The target was a cyclopropane-fatty-acyl-phospholipid synthase from Burkholderiales, represented by a sequence that may cover only one domain.

Target sequence: MIYEFKCRATGTVVMTQKVAERILAIIGKEPGSQGIILPDRMPDAIRTLEAAVEAEREAERRAKESTKEAAPEDEGEDEGAEKDRTPVVSLGQRAWPFIQMLKDAAAAEREITWGV

Starting sequence of the 67-residue minibinder: DKYAMKAIRLFFKLISIAANGGSVRRFNRVMEKFAEVAKKVPDKYEDLINYMGGILYYEFRKYRLNQ

Computed backbone of the complex, before any changes:
């Protein structure tokens, strides 16, 4: 399922259900096919979502240090030489457009809706 | 996959509309089509769909701010 987050003052943010519900849970919204975020709630939503992004980024940094410290001799030249490393897409990369939408909507004092 | 290919074509069409100064109404109409096609794309392309959706917001925001 695809969520479309709409605001009169901004563009539309499109994301999959999995990503959208993760973001909504982080900011304290009930998951669901319909909802609204009022402008007075947006500063707290921005702060909370940015904090979650930073926490994940810090956790990823620690994981890289552990992998790098324990990196065995056979890490990079295994069977996958002809393709990209499959990137793990961080919360920050998924959340960045929505964070920007929240900032734009808050500045314009316009609500964000989905499912309506 | 034909729906993934269609979504990619719509993505580039939306980029072109923003780059060439198309109307906000036209952009939004094609954006609705992109979202509808994305619903049909297999789940294994989820990362691609989210990536394109994020870029489309960024390009629309930049285009709208330049008006």
């Amino acid at each position: 399922m695809i969520y479309e987050f709409k605001c009169r003052a901004t563009g539309t943010v499109v994301m999959t259900q999995k990503v959208a519900e993760r973001i909504l849970a982080i900011i304290g919204k009930e998951p669901g096919s319909q909802g609204i975020i009022l402008p007075d709630r947006m500063p707290d939503a921005i702060r909370t979502l940015e904090a979650a992004v930073e926490a994940e980024r810090e956790a990823e940094r620690r994981a890289k240090e552990s992998t790098k410290e324990a990196a065995p001799e056979d890490e990079g030249e295994d069977e996958g030489a002809e393709k990209d490393r499959t990137p793990v897409v961080s919360l920050g990369q998924r959340a960045w457009p929505f964070i920007q939408m929240l900032k734009d909507a808050a500045a314009a004092e316009r609500e964000i809706t989905w499912g309506v | 996959d034909k729906y993934a290919m269609k979504a990619i074509r719509l993505f580039f069409k939306l980029i072109s509309i923003a780059a060439n100064g198309g109307s906000v109404r036209r952009f939004n109409r094609v954006m609705e089509k992109f979202a509808e096609v994305a619903k049909k794309v297999p789940d294994k392309y989820e990362d691609l769909i989210n990536y394109m959706g994020g870029i489309l917001y960024y390009e629309f925001r930049k285009y709208r701010l330049n008006q």

The site on the target combined strand residues, including Ile2, Val14 and Thr16, with a loop around Thr10 and Gly11 and a helical face running from Arg94 to Asp104. The binder met this surface with its second and third helices. Each mutant was compared with its parent sequence, the best design up to that point. All structures and effects on binding were calculated, and would have to be checked by experiment.

## Mutant 1: positions 53 and 64

Gly53Asn + Arg64Lys altered the binder's third helix, where Gly53 had grazed target Val14 and Arg64 had brushed target Arg8 and Ala9. Computed binding went down, and the pair was discarded. No reliable complex was obtained, although one possibility is that asparagine needed more room than the glycine position offered.

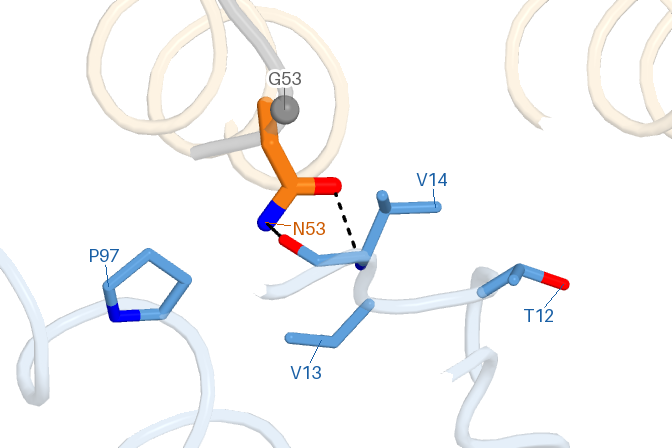
Binder Gly53Asn, with the old residue in gray, the new in orange, and target Thr12, Val13, Val14 and Pro97 in blue. These views use one predicted model apiece and draw its polar contacts as dashes; only those that persist from model to model count as bonds in the text.

## Mutant 2: positions 38 and 50

Ala38Met + Asn50Tyr replaced a second-helix alanine resting on target Ile2 and a third-helix asparagine hydrogen-bonded to the backbone and side chain of target Thr16. The pair was predicted to be damaging and was not kept. The binder's placement was uncertain, but tyrosine probably could not reproduce the bonds of the compact amide.

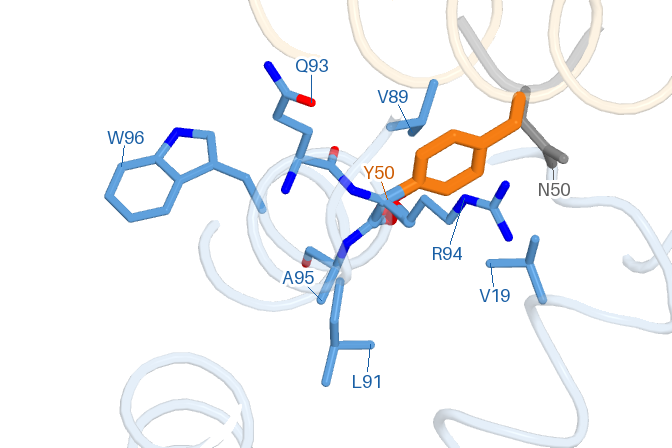
Binder Asn50Tyr near target Val19, Gln93, Arg94 and Trp96.

## Mutant 3: positions 32 and 46

Glu32Tyr + Glu46Lys removed two acidic groups. Glu32, in the second helix, had formed a salt bridge with target Lys6, and Glu46, in the third, a hydrogen bond with target Thr16. The modelled interaction got weaker, so the parent sequence stood. Without a dependable structure, loss of the salt bridge and repulsion between Lys46 and target Lys18 remained only possible causes.

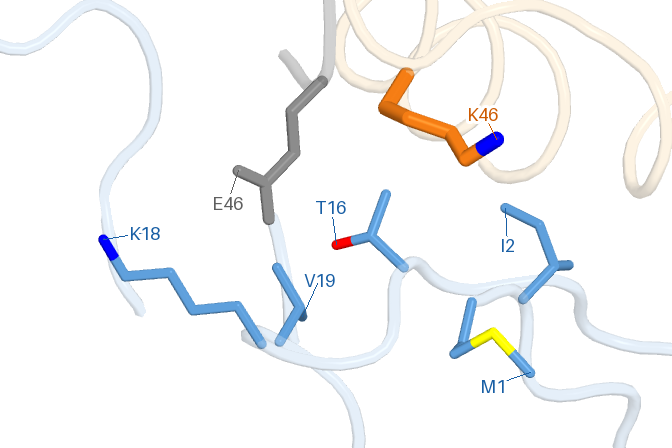
Binder Glu46Lys beside target Ile2, Thr16 and Lys18.

## Mutant 4: positions 31 and 38

Met31Phe + Ala38Leu enlarged two second-helix residues that had lain against target Val14 and Ile2, respectively. Computed binding went up, and this mutant became the parent sequence.

Phe31 covered target Thr12 as well as Val14, while Leu38 spanned target Ile2 and Val14. Binder Ile49 also reached Ile2, although binder Ala35 lost contact with target Glu4. Fuller burial of the nonpolar strand surface probably explained the gain, which could not be assigned to either replacement alone.

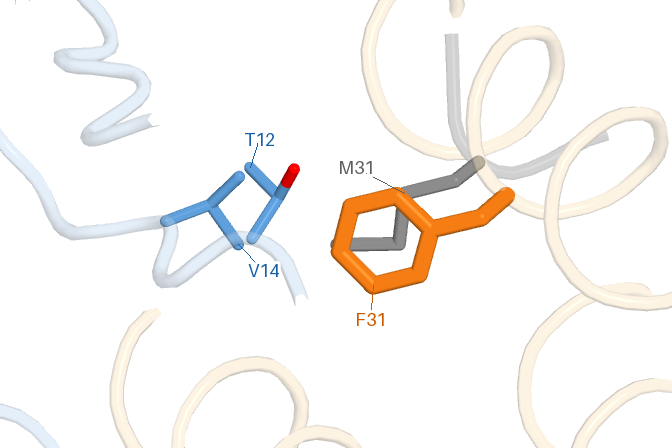
Binder Met31Phe with target Thr12 and Val14.

## Mutant 5: positions 46 and 58

Glu46Gln + Tyr58Gln placed two amides in the third helix. Glu46 had hydrogen-bonded to target Thr16 and touched Lys18; Tyr58 had bonded to the backbone of target Trp96 and lain against Trp96, Pro97 and Gln100. The pair was predicted to be tolerated, with essentially no change, and the parent sequence was retained.

Both hydrogen bonds disappeared, but Gln46 still touched Thr16, Gln58 still touched Trp96, and binder Ala35 regained target Glu4. Neither bond therefore appeared essential.

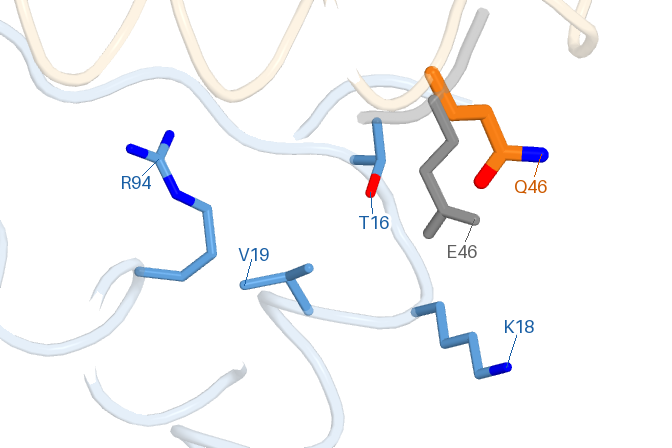
Binder Glu46Gln among target Thr16, Lys18, Val19 and Arg94.

## Mutant 6: positions 46 and 57

Glu46Ile + Tyr57Glu changed the glutamate beside target Thr16 and a tyrosine central to the third helix. Tyr57 had nestled among target Thr10, Gly11, Val13, Pro97, Gln100 and Met101, and hydrogen-bonded to Asp104. The modelled interaction got much weaker, and the mutant was dropped. No trustworthy arrangement emerged, but a carboxylate would probably be poorly suited to a partly nonpolar pocket bordered by an aspartate.

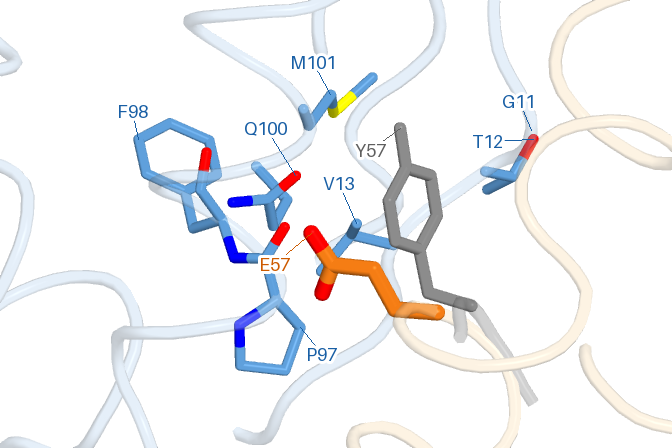
Binder Tyr57Glu, overlaid on the parent's pose, with target Gly11, Val13, Pro97, Gln100 and Met101.

## Mutant 7: positions 31 and 57

Phe31Thr + Tyr57Asn substituted small polar groups for the ring on target Thr12 and Val14 and the ring between the target's loop and helix. This was expected to hurt severely and was not carried forward. The complex could not be modelled with confidence; the loss of two broad packing surfaces was a plausible cause.

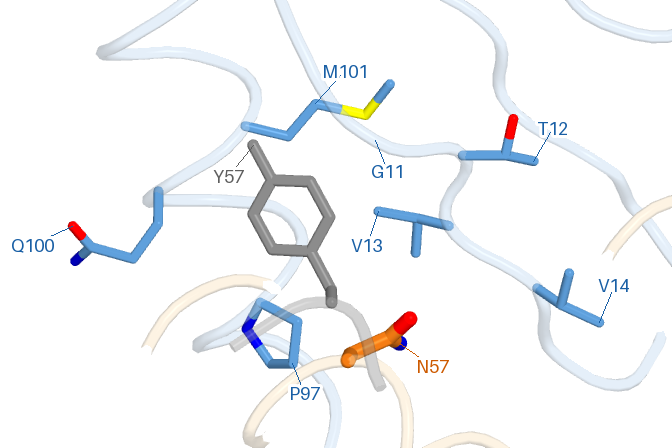
Binder Tyr57Asn facing target Gly11, Val13, Pro97 and Met101.

## Mutant 8: positions 54 and 64

In Gly54Ala + Arg64Tyr, both on the third helix, the glycine had scarcely reached target Pro97, and the arginine had hydrogen-bonded to the backbone of target Ala9. The combination was predicted to be advantageous, and both replacements entered the parent sequence.

Ala54 rested on Pro97, whereas Tyr64 made no lasting target contact. Binder Ala35 and Leu65 gained contacts with target Glu4 and Thr10, respectively. The added methyl group may have filled a small gap and steadied the helix, although its effect was not isolated.

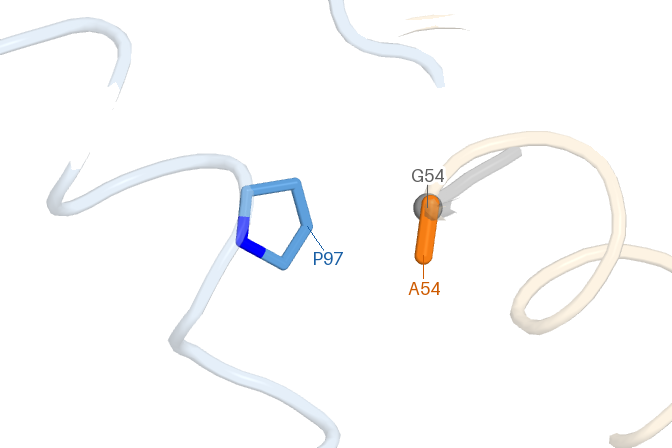
Binder Gly54Ala opposite target Pro97.

## Mutant 9: positions 46 and 60

Glu46Leu + Phe60Asn altered opposite ends of the third helix, where Glu46 had met target Thr16 and Lys18 and Phe60 had covered target Thr10 and Gly11. Computed binding went down sharply, leaving the parent sequence in place. The binding geometry was unresolved. Glycine leaves its backbone accessible to a flat ring, however, and asparagine may have covered that surface poorly.

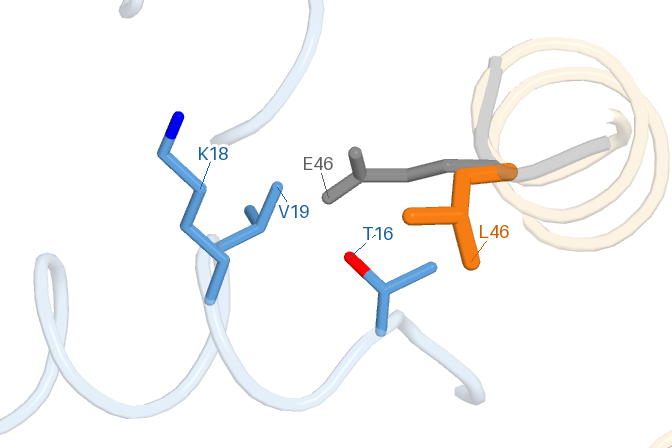
Binder Glu46Leu near target Thr16, Lys18 and Val19.

## Mutant 10: positions 32 and 50

Glu32Trp + Asn50Tyr introduced two large aromatic residues. Glu32 had paired with target Lys6 while lying near the like-charged Glu4; Asn50 had bonded to target Thr16 and touched Val19 and Arg94. The mutant was predicted to be highly damaging and was set aside. It gave no reliable structure, but any relief of charge repulsion was presumably outweighed by lost polar interactions or added bulk.

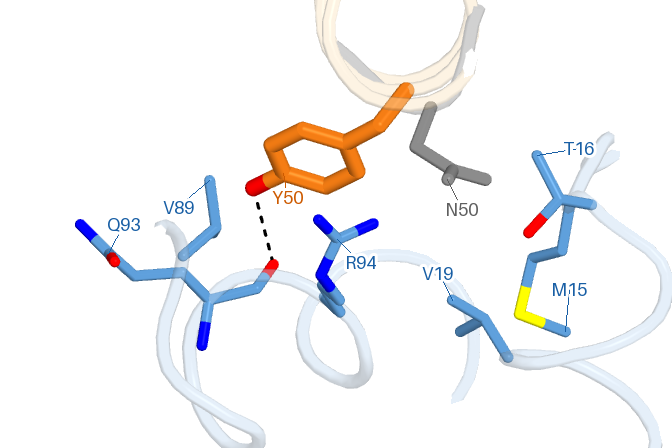
Binder Asn50Tyr with target Met15, Thr16, Val19 and Arg94.

## Mutant 11: positions 57 and 58

Tyr57Asn + Tyr58Val replaced adjacent tyrosines, the first wedged between the target's loop and helix and bonded to Asp104, the second leaning on target Trp96. The modelled interaction became far weaker, and neither replacement was kept. Although the binder could not be placed confidently, the earlier tolerance of Tyr58Gln suggested that Tyr57 was the greater loss. Valine's low helix propensity may also have contributed.

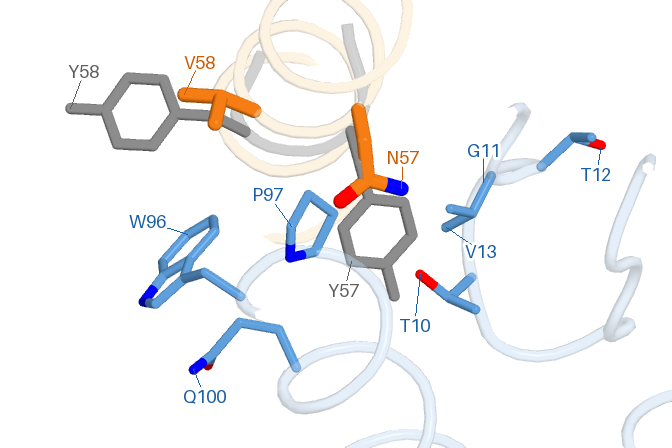
Binder Tyr57Asn + Tyr58Val beside target Gly11, Val13, Trp96, Pro97 and Gln100.

## Mutant 12: positions 38 and 60

Leu38Ala + Phe60Val shortened one side chain lying across target Ile2 and Val14 and another covering target Thr10 and Gly11. A large fall in computed binding followed, and the parent sequence was unchanged.

Ala38 retained only Ile2, and Val60 merely grazed Gly11. Binder Ile49 and Leu65 also lost their contacts with target Ile2 and Thr10, respectively. Thinner packing on both strands and loop was the likely cause.

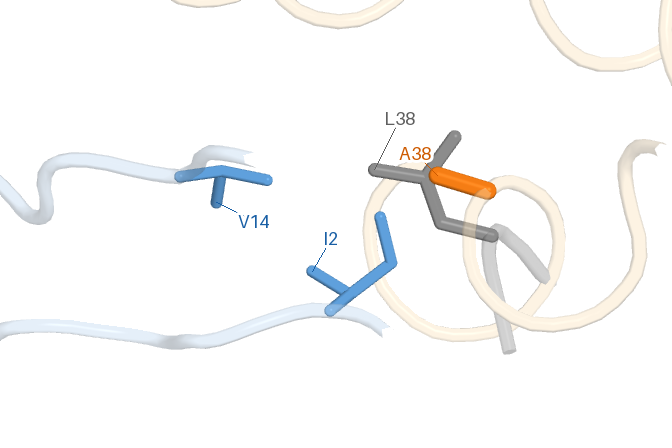
Binder Leu38Ala with target Ile2 and Val14.

## Mutant 13: positions 34 and 50

Phe34Tyr + Asn50Arg added a hydroxyl to a second-helix ring in slight contact with target Val14 and replaced the amide bonded to target Thr16. The pair was expected to hurt greatly and was discarded. No convincing complex was found. Like tyrosine, arginine may have been too large for position 50, and it could also have repelled target Arg94.

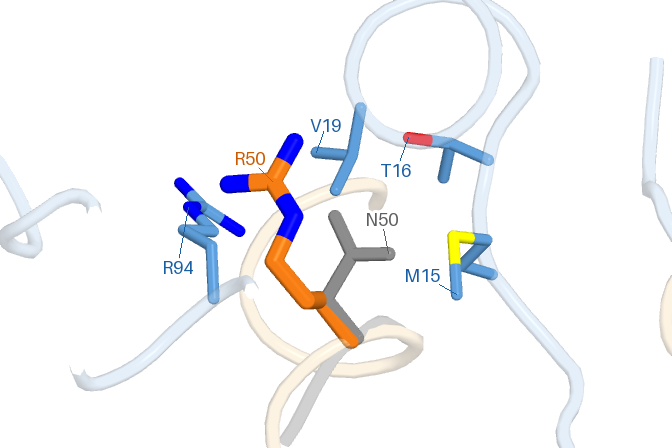
Binder Asn50Arg, superimposed on the parent's pose, with target Met15, Thr16, Val19 and Arg94.

## Mutant 14: positions 43 and 60

Asp43Leu + Phe60Ile changed a binder loop residue without persistent target contact and the ring on target Thr10 and Gly11. Computed binding dropped steeply, so the parent sequence stayed. The new contacts were uncertain, but the result suggested that hydrophobicity alone was insufficient at position 60. An effect of Leu43 on the binder's own loop could not be excluded.

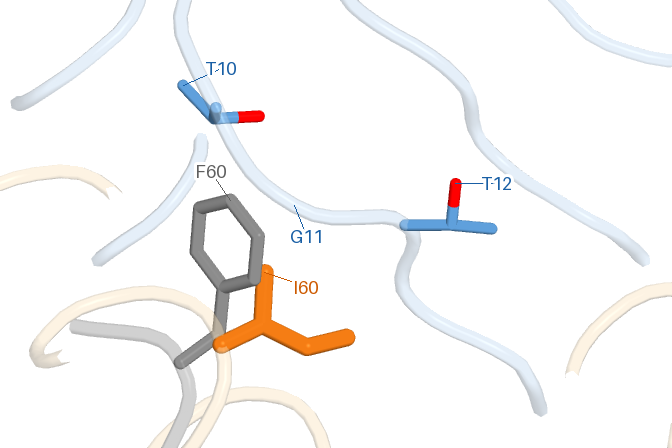
Binder Phe60Ile near target Thr10, Gly11 and Thr12.

## Mutant 15: positions 19 and 60

Ala19Lys + Phe60Tyr altered a first-helix residue that had no regular contact with the target and added a hydroxyl to the ring on target Thr10 and Gly11. The modelled interaction got much stronger, making this the new parent sequence.

Tyr60 touched the same residues and Lys19 remained outside the interface, so the contacts did not explain the gain. The result was consistent with a preference for an aromatic ring at position 60, but either replacement could have contributed.

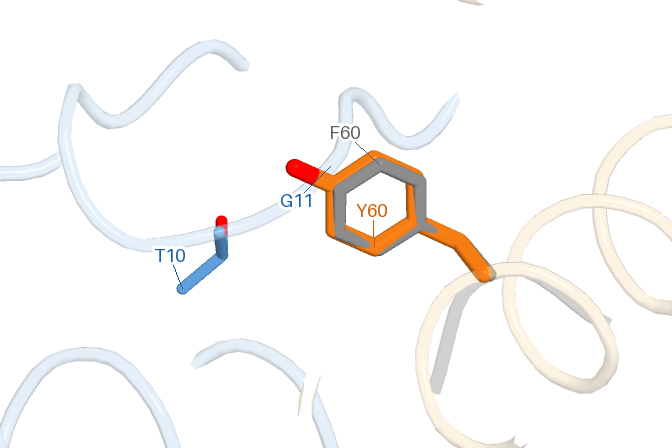
Binder Phe60Tyr with target Thr10 and Gly11.

## Mutant 16: positions 46 and 65

Glu46Tyr + Leu65Phe replaced the glutamate beside target Thr16 and Lys18 and a leucine in the binder's tail that had touched target Thr10 and Asp104. The pair was predicted to be strongly damaging and was not adopted.

Tyr46 still touched Thr16 but hydrogen-bonded instead to the backbone of target Met1, while Phe65 kept only Asp104. Binder Asn50 lost contact with target Arg94, and binder Glu36 no longer lay near the like-charged target Glu4. The larger rings may have disturbed packing enough to outweigh the new bond and reduced repulsion.

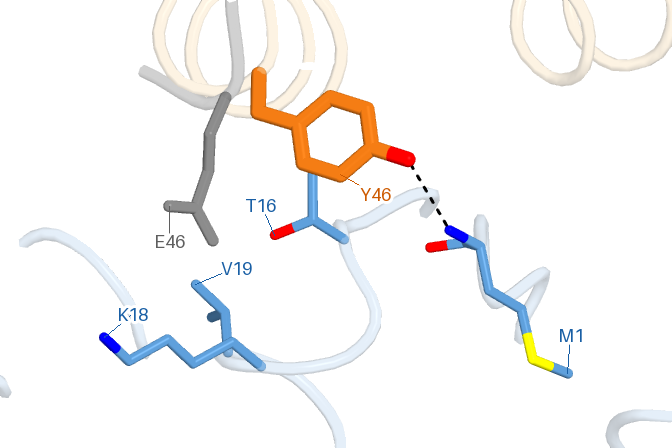
Binder Glu46Tyr among target Met1, Thr16, Lys18 and Val19.

## The resulting design and the target's preferences

The best design was mutant 15, which carried Ala19Lys + Met31Phe + Ala38Leu + Gly54Ala + Phe60Tyr + Arg64Tyr. Its interface was modelled with confidence, and its predicted binding was far stronger than that of the starting design.

Final sequence: DKYAMKAIRLFFKLISIAKNGGSVRRFNRVFEKFAEVLKKVPDKYEDLINYMGAILYYEYRKYYLNQ

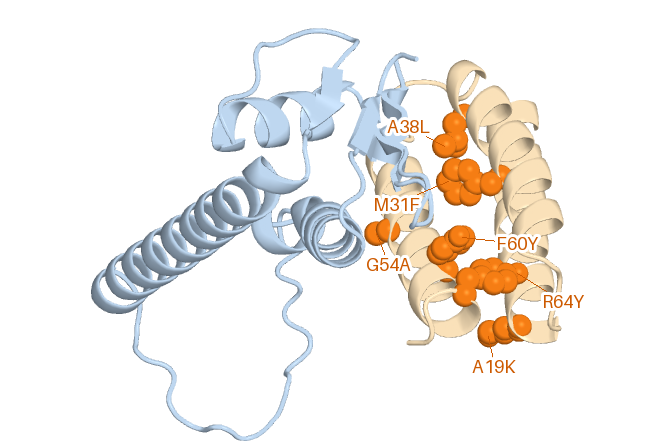
The whole final complex, with the target in pale blue, the binder in pale orange and side chains differing from the start as orange spheres.

The predictions favored an interface centered on the binder's third helix: tyrosine at 57 between the target's loop and helix, asparagine at 50 bonded to target Thr16, and an aromatic ring at 60 over target Thr10 and Gly11. They also favored large nonpolar residues at 31 and 38 against the target's strands, and alanine at 54 against target Pro97. Binder Glu32, Asp47 and Arg61 formed salt bridges with target Lys6, Arg94 and Asp104, respectively, although the latter two bridges were never tested.

Because replacements came in pairs, these preferences remained inferences. Glutamine appeared acceptable at 46 and 58, and arginine dispensable at 64. The predictions argued against small polar or acidic residues at 57, bulky residues at 50 and nonaromatic residues at 60, and, less clearly, against aromatic residues at 32 and hydrophobic or basic residues at 46.